The binder covers a surface formed largely by the β-strands of its target, with neighboring helices and loops around the rim. The target is GsiA, the ATP-binding protein of a bacterial glutathione importer, and the binder is a 67-residue miniprotein. All structures here are modelled, and every effect on binding is a computed judgment of the interface, not a measurement.

Target sequence: MFDGQPLQTLNMRQMLPYRSRIQIVFQDPFSALNPRLTVSQIIAEGLEVHQSLTKEQRETQVINTMIEVGLDPDTRHRYPTEFSGGQRQRISIARALILHPELLILDEPTSSLDRTVQAQILALLKKLQQQHQLTYLFISHDLQVIRSLCHKIVVMRNGEIVEQGDCETVFNAPQHTYTQNLLANSH

Starting binder sequence: DDDDREAVLVFIDPDGDEEVIAIASSRELAYRIIRKLAEELERRAGKGSSISEFAFEILKELIKELS

Predicted structure:
Amino acid sequence: MFDGQPLQTLNMRQMLPYRSRIQIVFQDPFSALNPRLTVSQIIAEGLEVHQSLTKEQRETQVINTMIEVGLDPDTRHRYPTEFSGGQRQRISIARALILHPELLILDEPTSSLDRTVQAQILALLKKLQQQHQLTYLFISHDLQVIRSLCHKIVVMRNGEIVEQGDCETVFNAPQHTYTQNLLANSH
Amino acid sequence: DDDDREAVLVFIDPDGDEEVIAIASSRELAYRIIRKLAEELERRAGKGSSISEFAFEILKELIKELS
């Protein structure tokens, strides 16, 4: 398989609807959204497993979560193929967010999106982090994309800190050769 | 091959001390680290315990062990 997903990530994807405190937003369509389910069904999947809610209570939570991620809740009965890539990413975030996780793992969440849409998704993630006190763990090959989310940066190599400081200072004037190489590959 | 590119794990704490962890890794290594992190956090998860409080320290240990 050439999508870059090892067997370990497949196991985590199968557990996603059943784990509330740690949620993951996957990079792309093989794992993201079942096209045979409505948006409402996708977002609520974990609620059905983790909580004993009435159908009305689940629908209310879906509506509120869709508003939080900037989706029109009146579209909740549509299917993922009717949405743009940026909207589908917002659906994936809503699916994770509705369970009120403490840690959100983001697997290259903007890599398939154009720059304008990338900026919109990153701004959304920043807003949600503040509102919900989320801890993020990004997997990314493009550090420039995550630059706007961080105020301070710690660069580690082999378990040791090689450089740290104000994010903009480190990005603009990296001092350690490892950091310089890492950021050059992010151009 | 996308699997040959370095994948960076970036940890961001909501409390205003945002921390970024960078590793010279593949996506395969990044996923191994994340899987073990999730297993360890679930093992340590207890009544009233915050996952984020321990996540950074455990992540540092895993990066050292698996790198």

In the starting model, the binder's first strand pairs with the target's backbone at Tyr136, Phe138 and Ser140. Its first helix lies across target Ile22, Ile105, Leu137 and Ile139, and its second reaches target Glu102 and Met156. Each design makes one edit to the best design so far.

## Design 1: Glu19→Ala

Glu19→Ala, in the binder's second strand, is predicted to improve binding. The glutamate only grazes target Lys152. Alanine packs against target Ile146 and Cys150, and its backbone hydrogen-bonds with target Lys152 and Val154. Nearby, binder Asp17 gains hydrogen bonds to target His151, and the bond to target Gln129 passes from binder Ile12 to Asp13. A small nonpolar side chain probably lets the strands draw close enough to pair. The edit is carried forward.

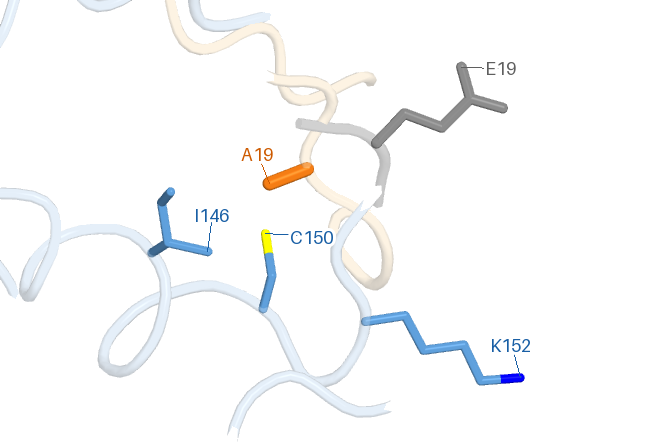
Binder Glu19→Ala beside target Ile146, Cys150 and Lys152, with the old side chain in gray, the new one in orange and the target in blue. Throughout, dashed lines are the polar contacts of just the one model drawn; some don't hold up in repeat predictions, and the text doesn't count them.

## Design 2: Arg27→Met

With Arg27→Met in the binder's first helix, computed binding goes down. Arginine hydrogen-bonds to target Gln27 and forms salt bridges with target Asp107 and Glu108. Methionine trades these for packing on target Ile139, and the binder's N-terminal loop loses its hydrogen bonds to target His141. A neutral side chain seems a poor substitute beside this acidic patch, so arginine stays.

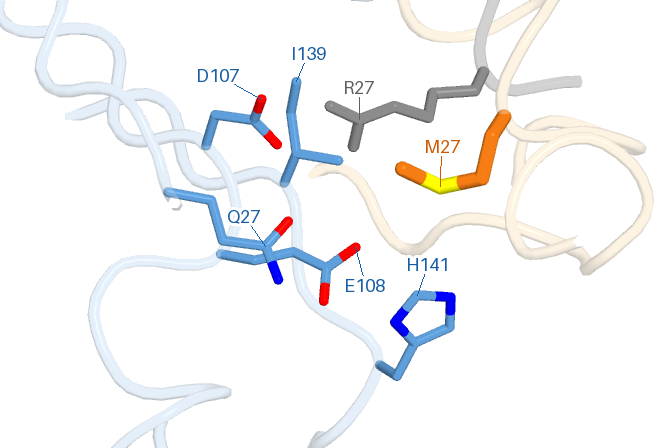
Binder Arg27→Met with target Gln27, Asp107, Glu108 and Ile139.

## Design 3: Glu18→Gln

Glu18→Gln, in the binder's second strand, is predicted to be neutral. Both side chains pack on target Lys152 and Val154, although binder Val8 and Ile21 lose touch with target Leu182. Despite the nearby lysine, the negative charge appears to contribute little. The edit is not kept.

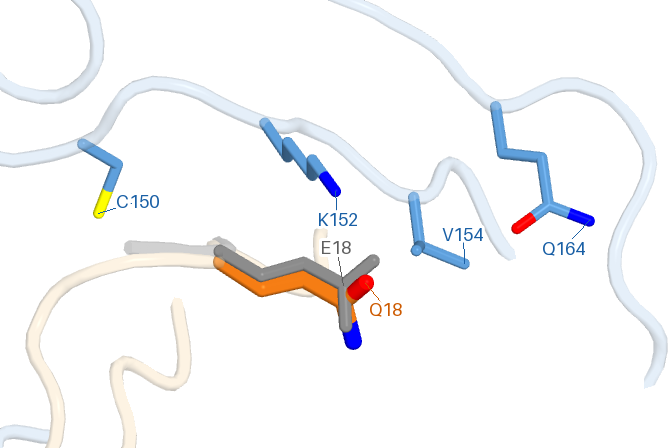
Binder Glu18→Gln near target Lys152 and Val154.

## Design 4: Pro14→Val

The design with Pro14→Val, in the loop between the binder's strands, is predicted to bind much more tightly. Proline packs on target Gln133 and Thr135. Valine touches only Gln133, but neighboring binder Asp13 gains a hydrogen bond to Thr135, while binder Val8 loses contact with target Leu182. Removing proline's rigid ring may let the turn settle into a better position. This becomes the best design so far, carrying both Ala19 and Val14.

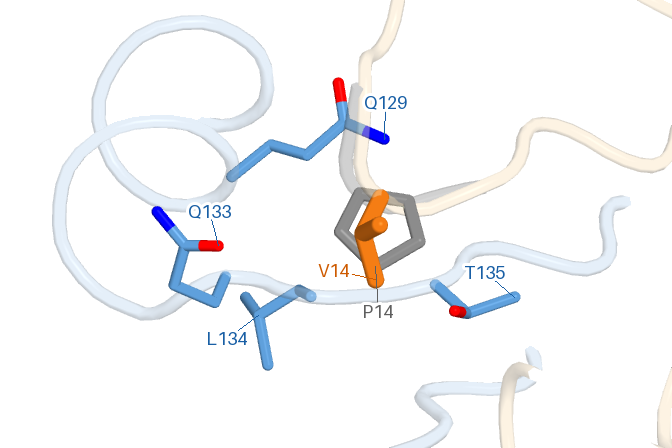
Binder Pro14→Val with target Gln133 and Thr135.

## Design 5: Ala45→Leu

Ala45→Leu, in the loop after the binder's first helix, is computed to be unfavorable. Leucine packs on target Arg21, which alanine only brushes, but binder Arg5 loses its contact with target His141. These changes do not clearly explain the result, though they show that added contact need not help. Alanine remains.

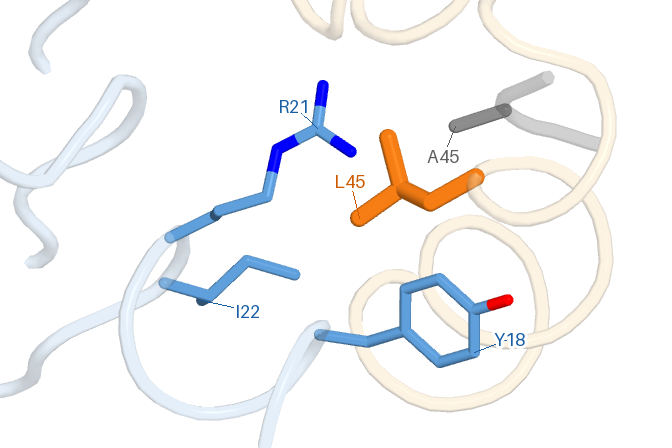
Binder Ala45→Leu near target Arg21 and Ile22.

## Design 6: Glu18→Gln

Glu18→Gln, now made alongside Val14, leaves computed binding essentially unchanged. The binder's glutamine again packs on target Lys152 and Val154, just as glutamate does. In both backgrounds, the shape of this side chain seems to matter more than its charge. Glutamate is retained.

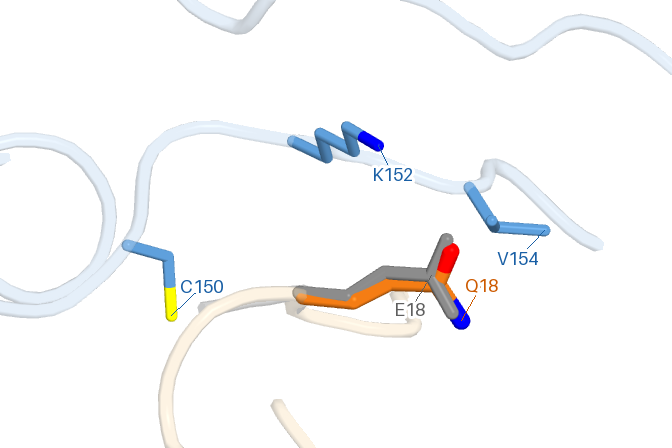
Binder Glu18→Gln beside target Cys150, Lys152 and Val154.

## Design 7: Ala7→Tyr

In the binder's first strand, Ala7→Tyr is predicted to impair binding. Alanine lies at the fringe of target Ile139 and His141, and tyrosine packs on both. No lost contact accounts for the decline, although a large ring may be awkward to fit beside the paired strands. The edit is dropped.

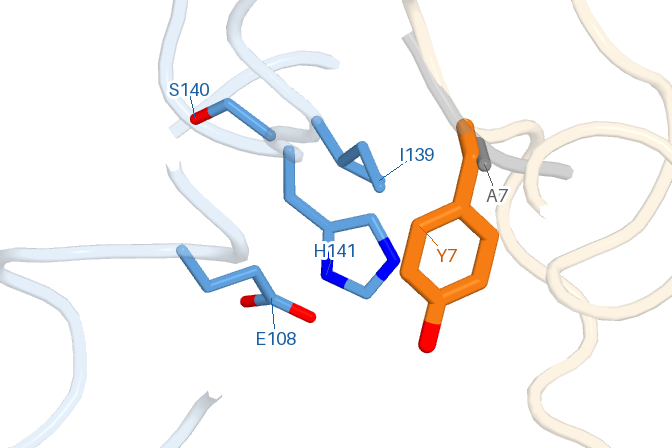
Binder Ala7→Tyr with target Ile139, Ser140 and His141.

## Design 8: Tyr31→Arg

Tyr31→Arg, in the binder's first helix, is predicted to be deleterious. Tyrosine hydrogen-bonds to target Asp107 and packs on both that residue and target Ile139. Arginine forms a salt bridge with Asp107 but gives up the packing. The site probably prefers a ring with a polar tip, which serves the acidic and nonpolar neighbors together. Tyrosine stays.

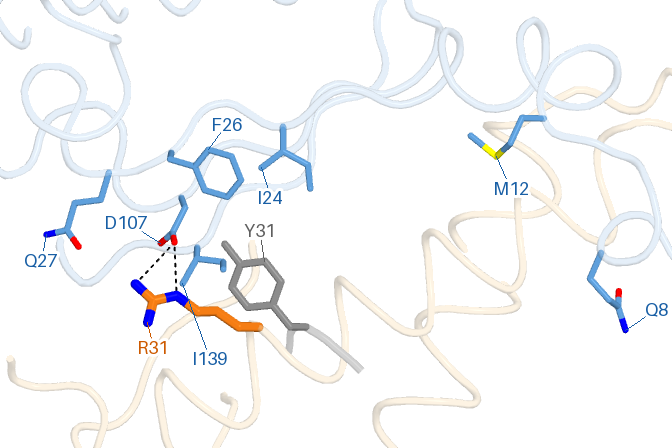
Binder Tyr31→Arg near target Asp107 and Ile139.

## Design 9: Ile51→Glu

Computed binding falls sharply with Ile51→Glu, in the binder's second helix. Isoleucine packs on target Arg21, Ile22 and Glu102. Glutamate keeps the Arg21 contact and the backbone hydrogen bond to Glu102, but loses the other packing and puts its negative charge close to that of Glu102. Binder Ser49 also loses its hydrogen bond to Arg21. Repulsion and lost nonpolar contact probably act together, and the edit is discarded.

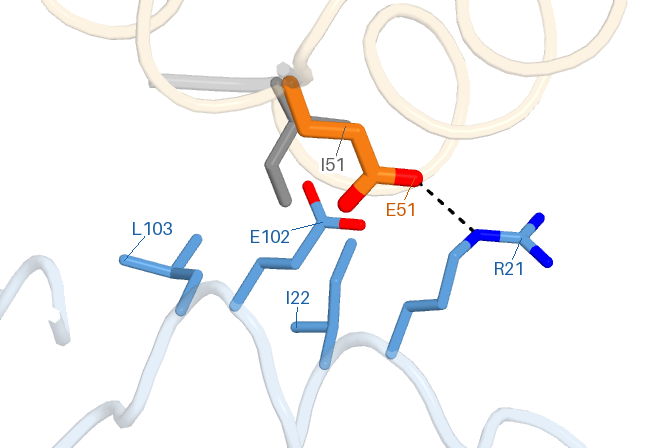
Binder Ile51→Glu with target Arg21, Ile22 and Glu102.

## Design 10: Leu37→Gln

Leu37→Gln, in the binder's first helix, is predicted to impair binding severely. Leucine makes only glancing contact with target Leu103 and Leu137, yet with glutamine the complex can no longer be modelled with confidence. So little direct contact does not explain the effect. Leucine may support the binder's own fold, or suit these nonpolar surroundings better than an amide does. It stays in place.

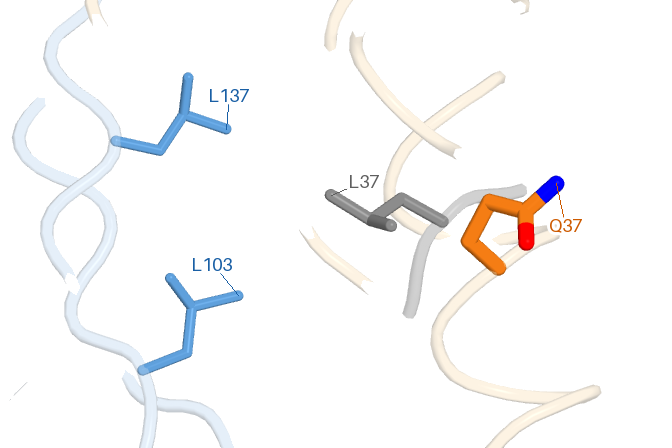
Binder Leu37→Gln near target Leu103 and Leu137.

## Design 11: Ile12→Tyr

With Ile12→Tyr in its first strand, the binder is predicted to bind far more weakly. Isoleucine packs on target Phe138, Leu149 and Cys150. Tyrosine preserves those contacts and the backbone pairing with target Tyr136, and adds packing on Tyr136. However, binder Asp13 loses its hydrogen bond to target Thr135, and binder Ala19 no longer packs on target Ile146. The ring is probably too bulky and displaces its neighbors. The edit is not kept.

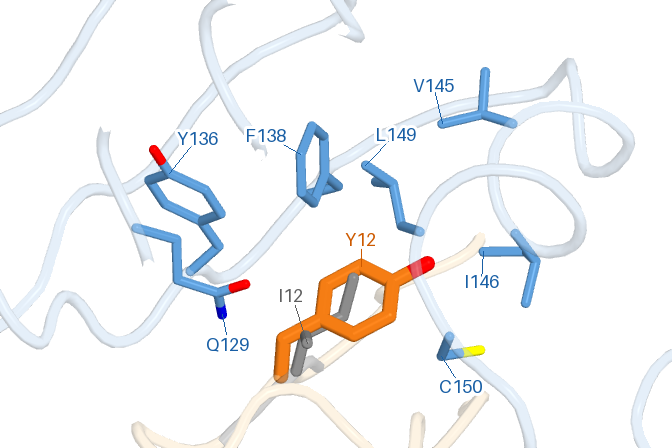
Binder Ile12→Tyr among target Tyr136, Phe138, Leu149 and Cys150.

## Design 12: Ile12→Arg

Ile12→Arg, at the same binder position, is computed to be strongly unfavorable. Arginine hydrogen-bonds to target Gln129 and the backbone of target Leu149, but gives up isoleucine's packing on target Phe138. Binder Asp13 and Asp17 lose their hydrogen bonds to target Thr135 and His151, respectively. Together with the tyrosine result, this suggests a pocket suited to a compact aliphatic side chain. Isoleucine remains.

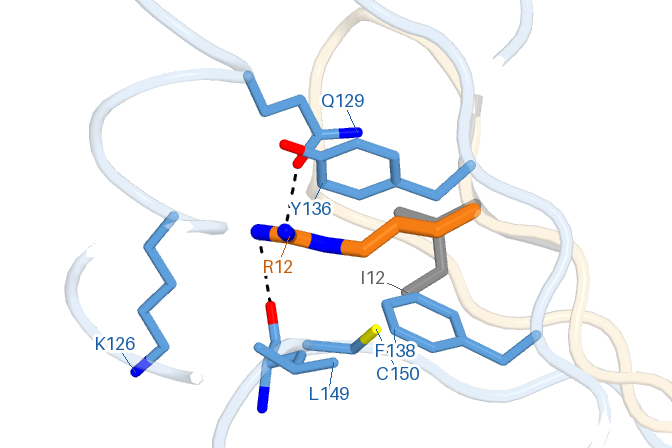
Binder Ile12→Arg with target Gln129, Phe138, Leu149 and Cys150.

## Design 13: Ala19→Thr

Ala19→Thr, in the binder's second strand, is predicted to be highly deleterious. Threonine keeps the backbone pairing and hydrogen-bonds to the backbone of target Lys152, but its packing shifts from target Ile146 to Ile153. Binder Val10 and Ile12 lose contact with target Phe138 and Cys150, respectively, and binder Asp17 loses its backbone pairing with target His151. Like the original glutamate, threonine seems too large or too polar for this spot. Alanine is retained.

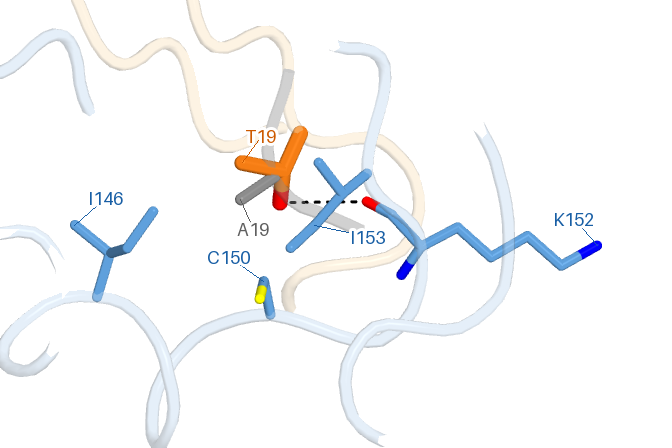
Binder Ala19→Thr beside target Ile146, Cys150, Lys152 and Ile153.

## Design 14: Leu37→Asn

Computed binding drops steeply with Leu37→Asn in the binder's first helix. In place of leucine's light contact with target Leu103 and Leu137, there is no reliable model of the complex to inspect. Both amides tried here fare similarly, which suggests that the position needs nonpolar character. The edit is set aside.

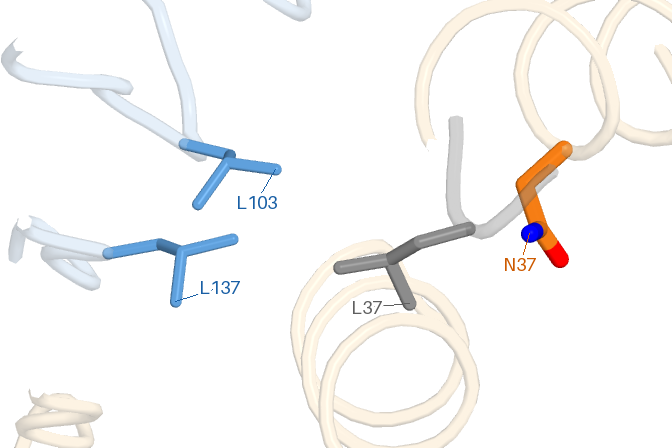
Binder Leu37→Asn near target Leu103 and Leu137.

## Design 15: Ala30→Phe

Ala30→Phe, in the binder's first helix, gives a design predicted to bind more weakly. Alanine has no consistent target contact. Phenylalanine reaches target Ile139, and binder Leu9 gains packing on target Leu137. Against that, binder Val10 loses target Phe138, and binder Asp13 and Asp17 lose contacts with target Thr135 and His151. The added bulk may nudge the binder's strands out of position. Alanine stays.

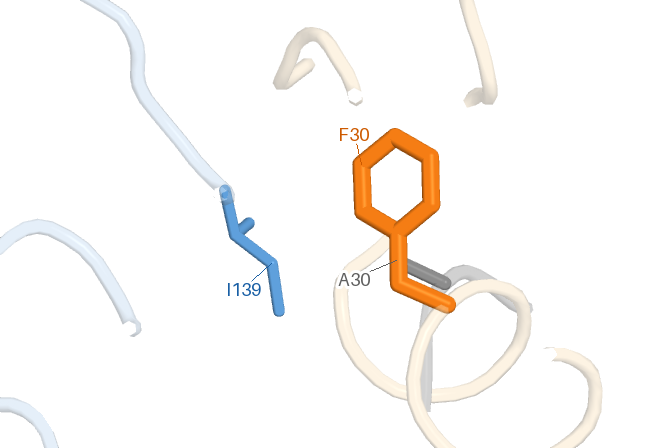
Binder Ala30→Phe with target Ile139.

## Design 16: Val20→Leu

Val20→Leu, in the binder's second strand, is computed to be unfavorable. Both residues pack on target Val154 and Met156, but with leucine, binder Asp13 loses its hydrogen bond to target Thr135 and binder Arg27 its salt bridge with target Glu108. The local contacts offer no explanation, though β-branched valine generally suits a strand better. Valine is kept.

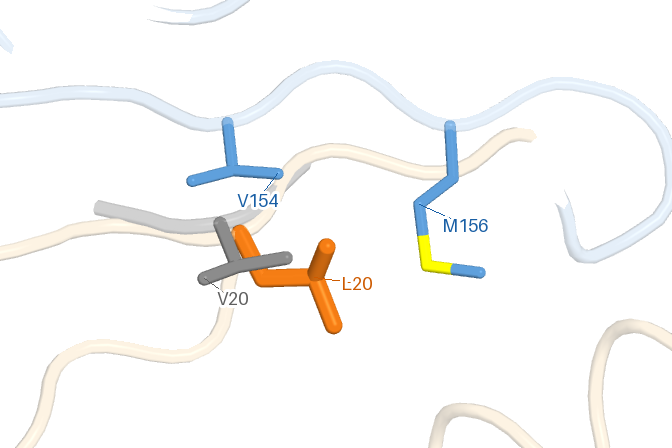
Binder Val20→Leu beside target Val154 and Met156.

## Design 17: Arg5→Ile

In the binder's N-terminal loop, Arg5→Ile is predicted to impair binding greatly. Isoleucine packs on target His141, as arginine does. The losses lie farther off: binder Val10 no longer packs on target Phe138, and binder Asp13 and Asp17 lose hydrogen bonds to target Thr135 and His151. How the edit causes this is unclear. It is not carried forward.

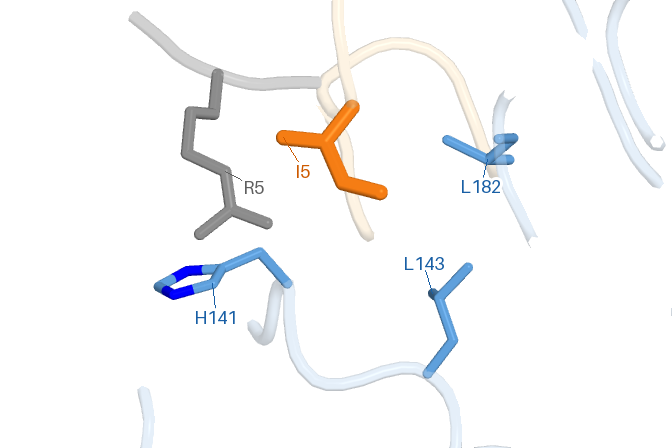
Binder Arg5→Ile near target His141, Leu143 and Leu182, with the old binder laid onto the new pose.

## What the target wants from a binder

The best design overall is design 4, which combines Glu19→Ala with Pro14→Val and is predicted to bind far more tightly than the starting binder.

Final binder sequence: DDDDREAVLVFIDVDGDEAVIAIASSRELAYRIIRKLAEELERRAGKGSSISEFAFEILKELIKELS

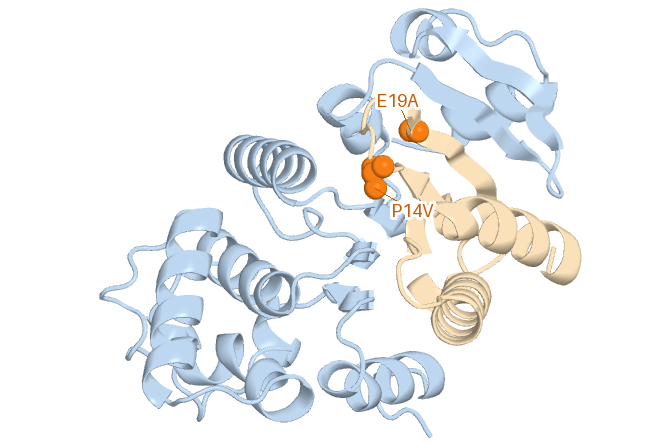
The final complex, with the target in pale blue, the binder in pale orange and the side chains that differ from the start as orange spheres.

The predictions favor a binder that pairs its backbone with two target strands, one running from Tyr136 to Ser140 and the other from Lys152 to Met156. Binder Val8, Val10, Ile12, Ala19 and Ile21 cover the nonpolar surface around target Phe138, Leu143, Ile146, Leu149 and Cys150. Fit appears critical here: of the residues tried, isoleucine is preferred at binder position 12, alanine at 19 and valine at 20. In the turn, valine is favored over proline at 14, with binder Asp13 bonded to target Thr135. Binder position 18 accepts either glutamate or glutamine.

On the binder's helices, the predictions favor Arg27 facing target Asp107 and Glu108, Tyr31 spanning target Asp107 and Ile139, and nonpolar residues at 37 and 51. They also favor keeping binder Arg5, for reasons the contacts leave open. They disfavor a negative charge next to target Glu102, amides at binder position 37, and bulky replacements for the binder's alanines at 7, 30 and 45, even when these add contact with the target.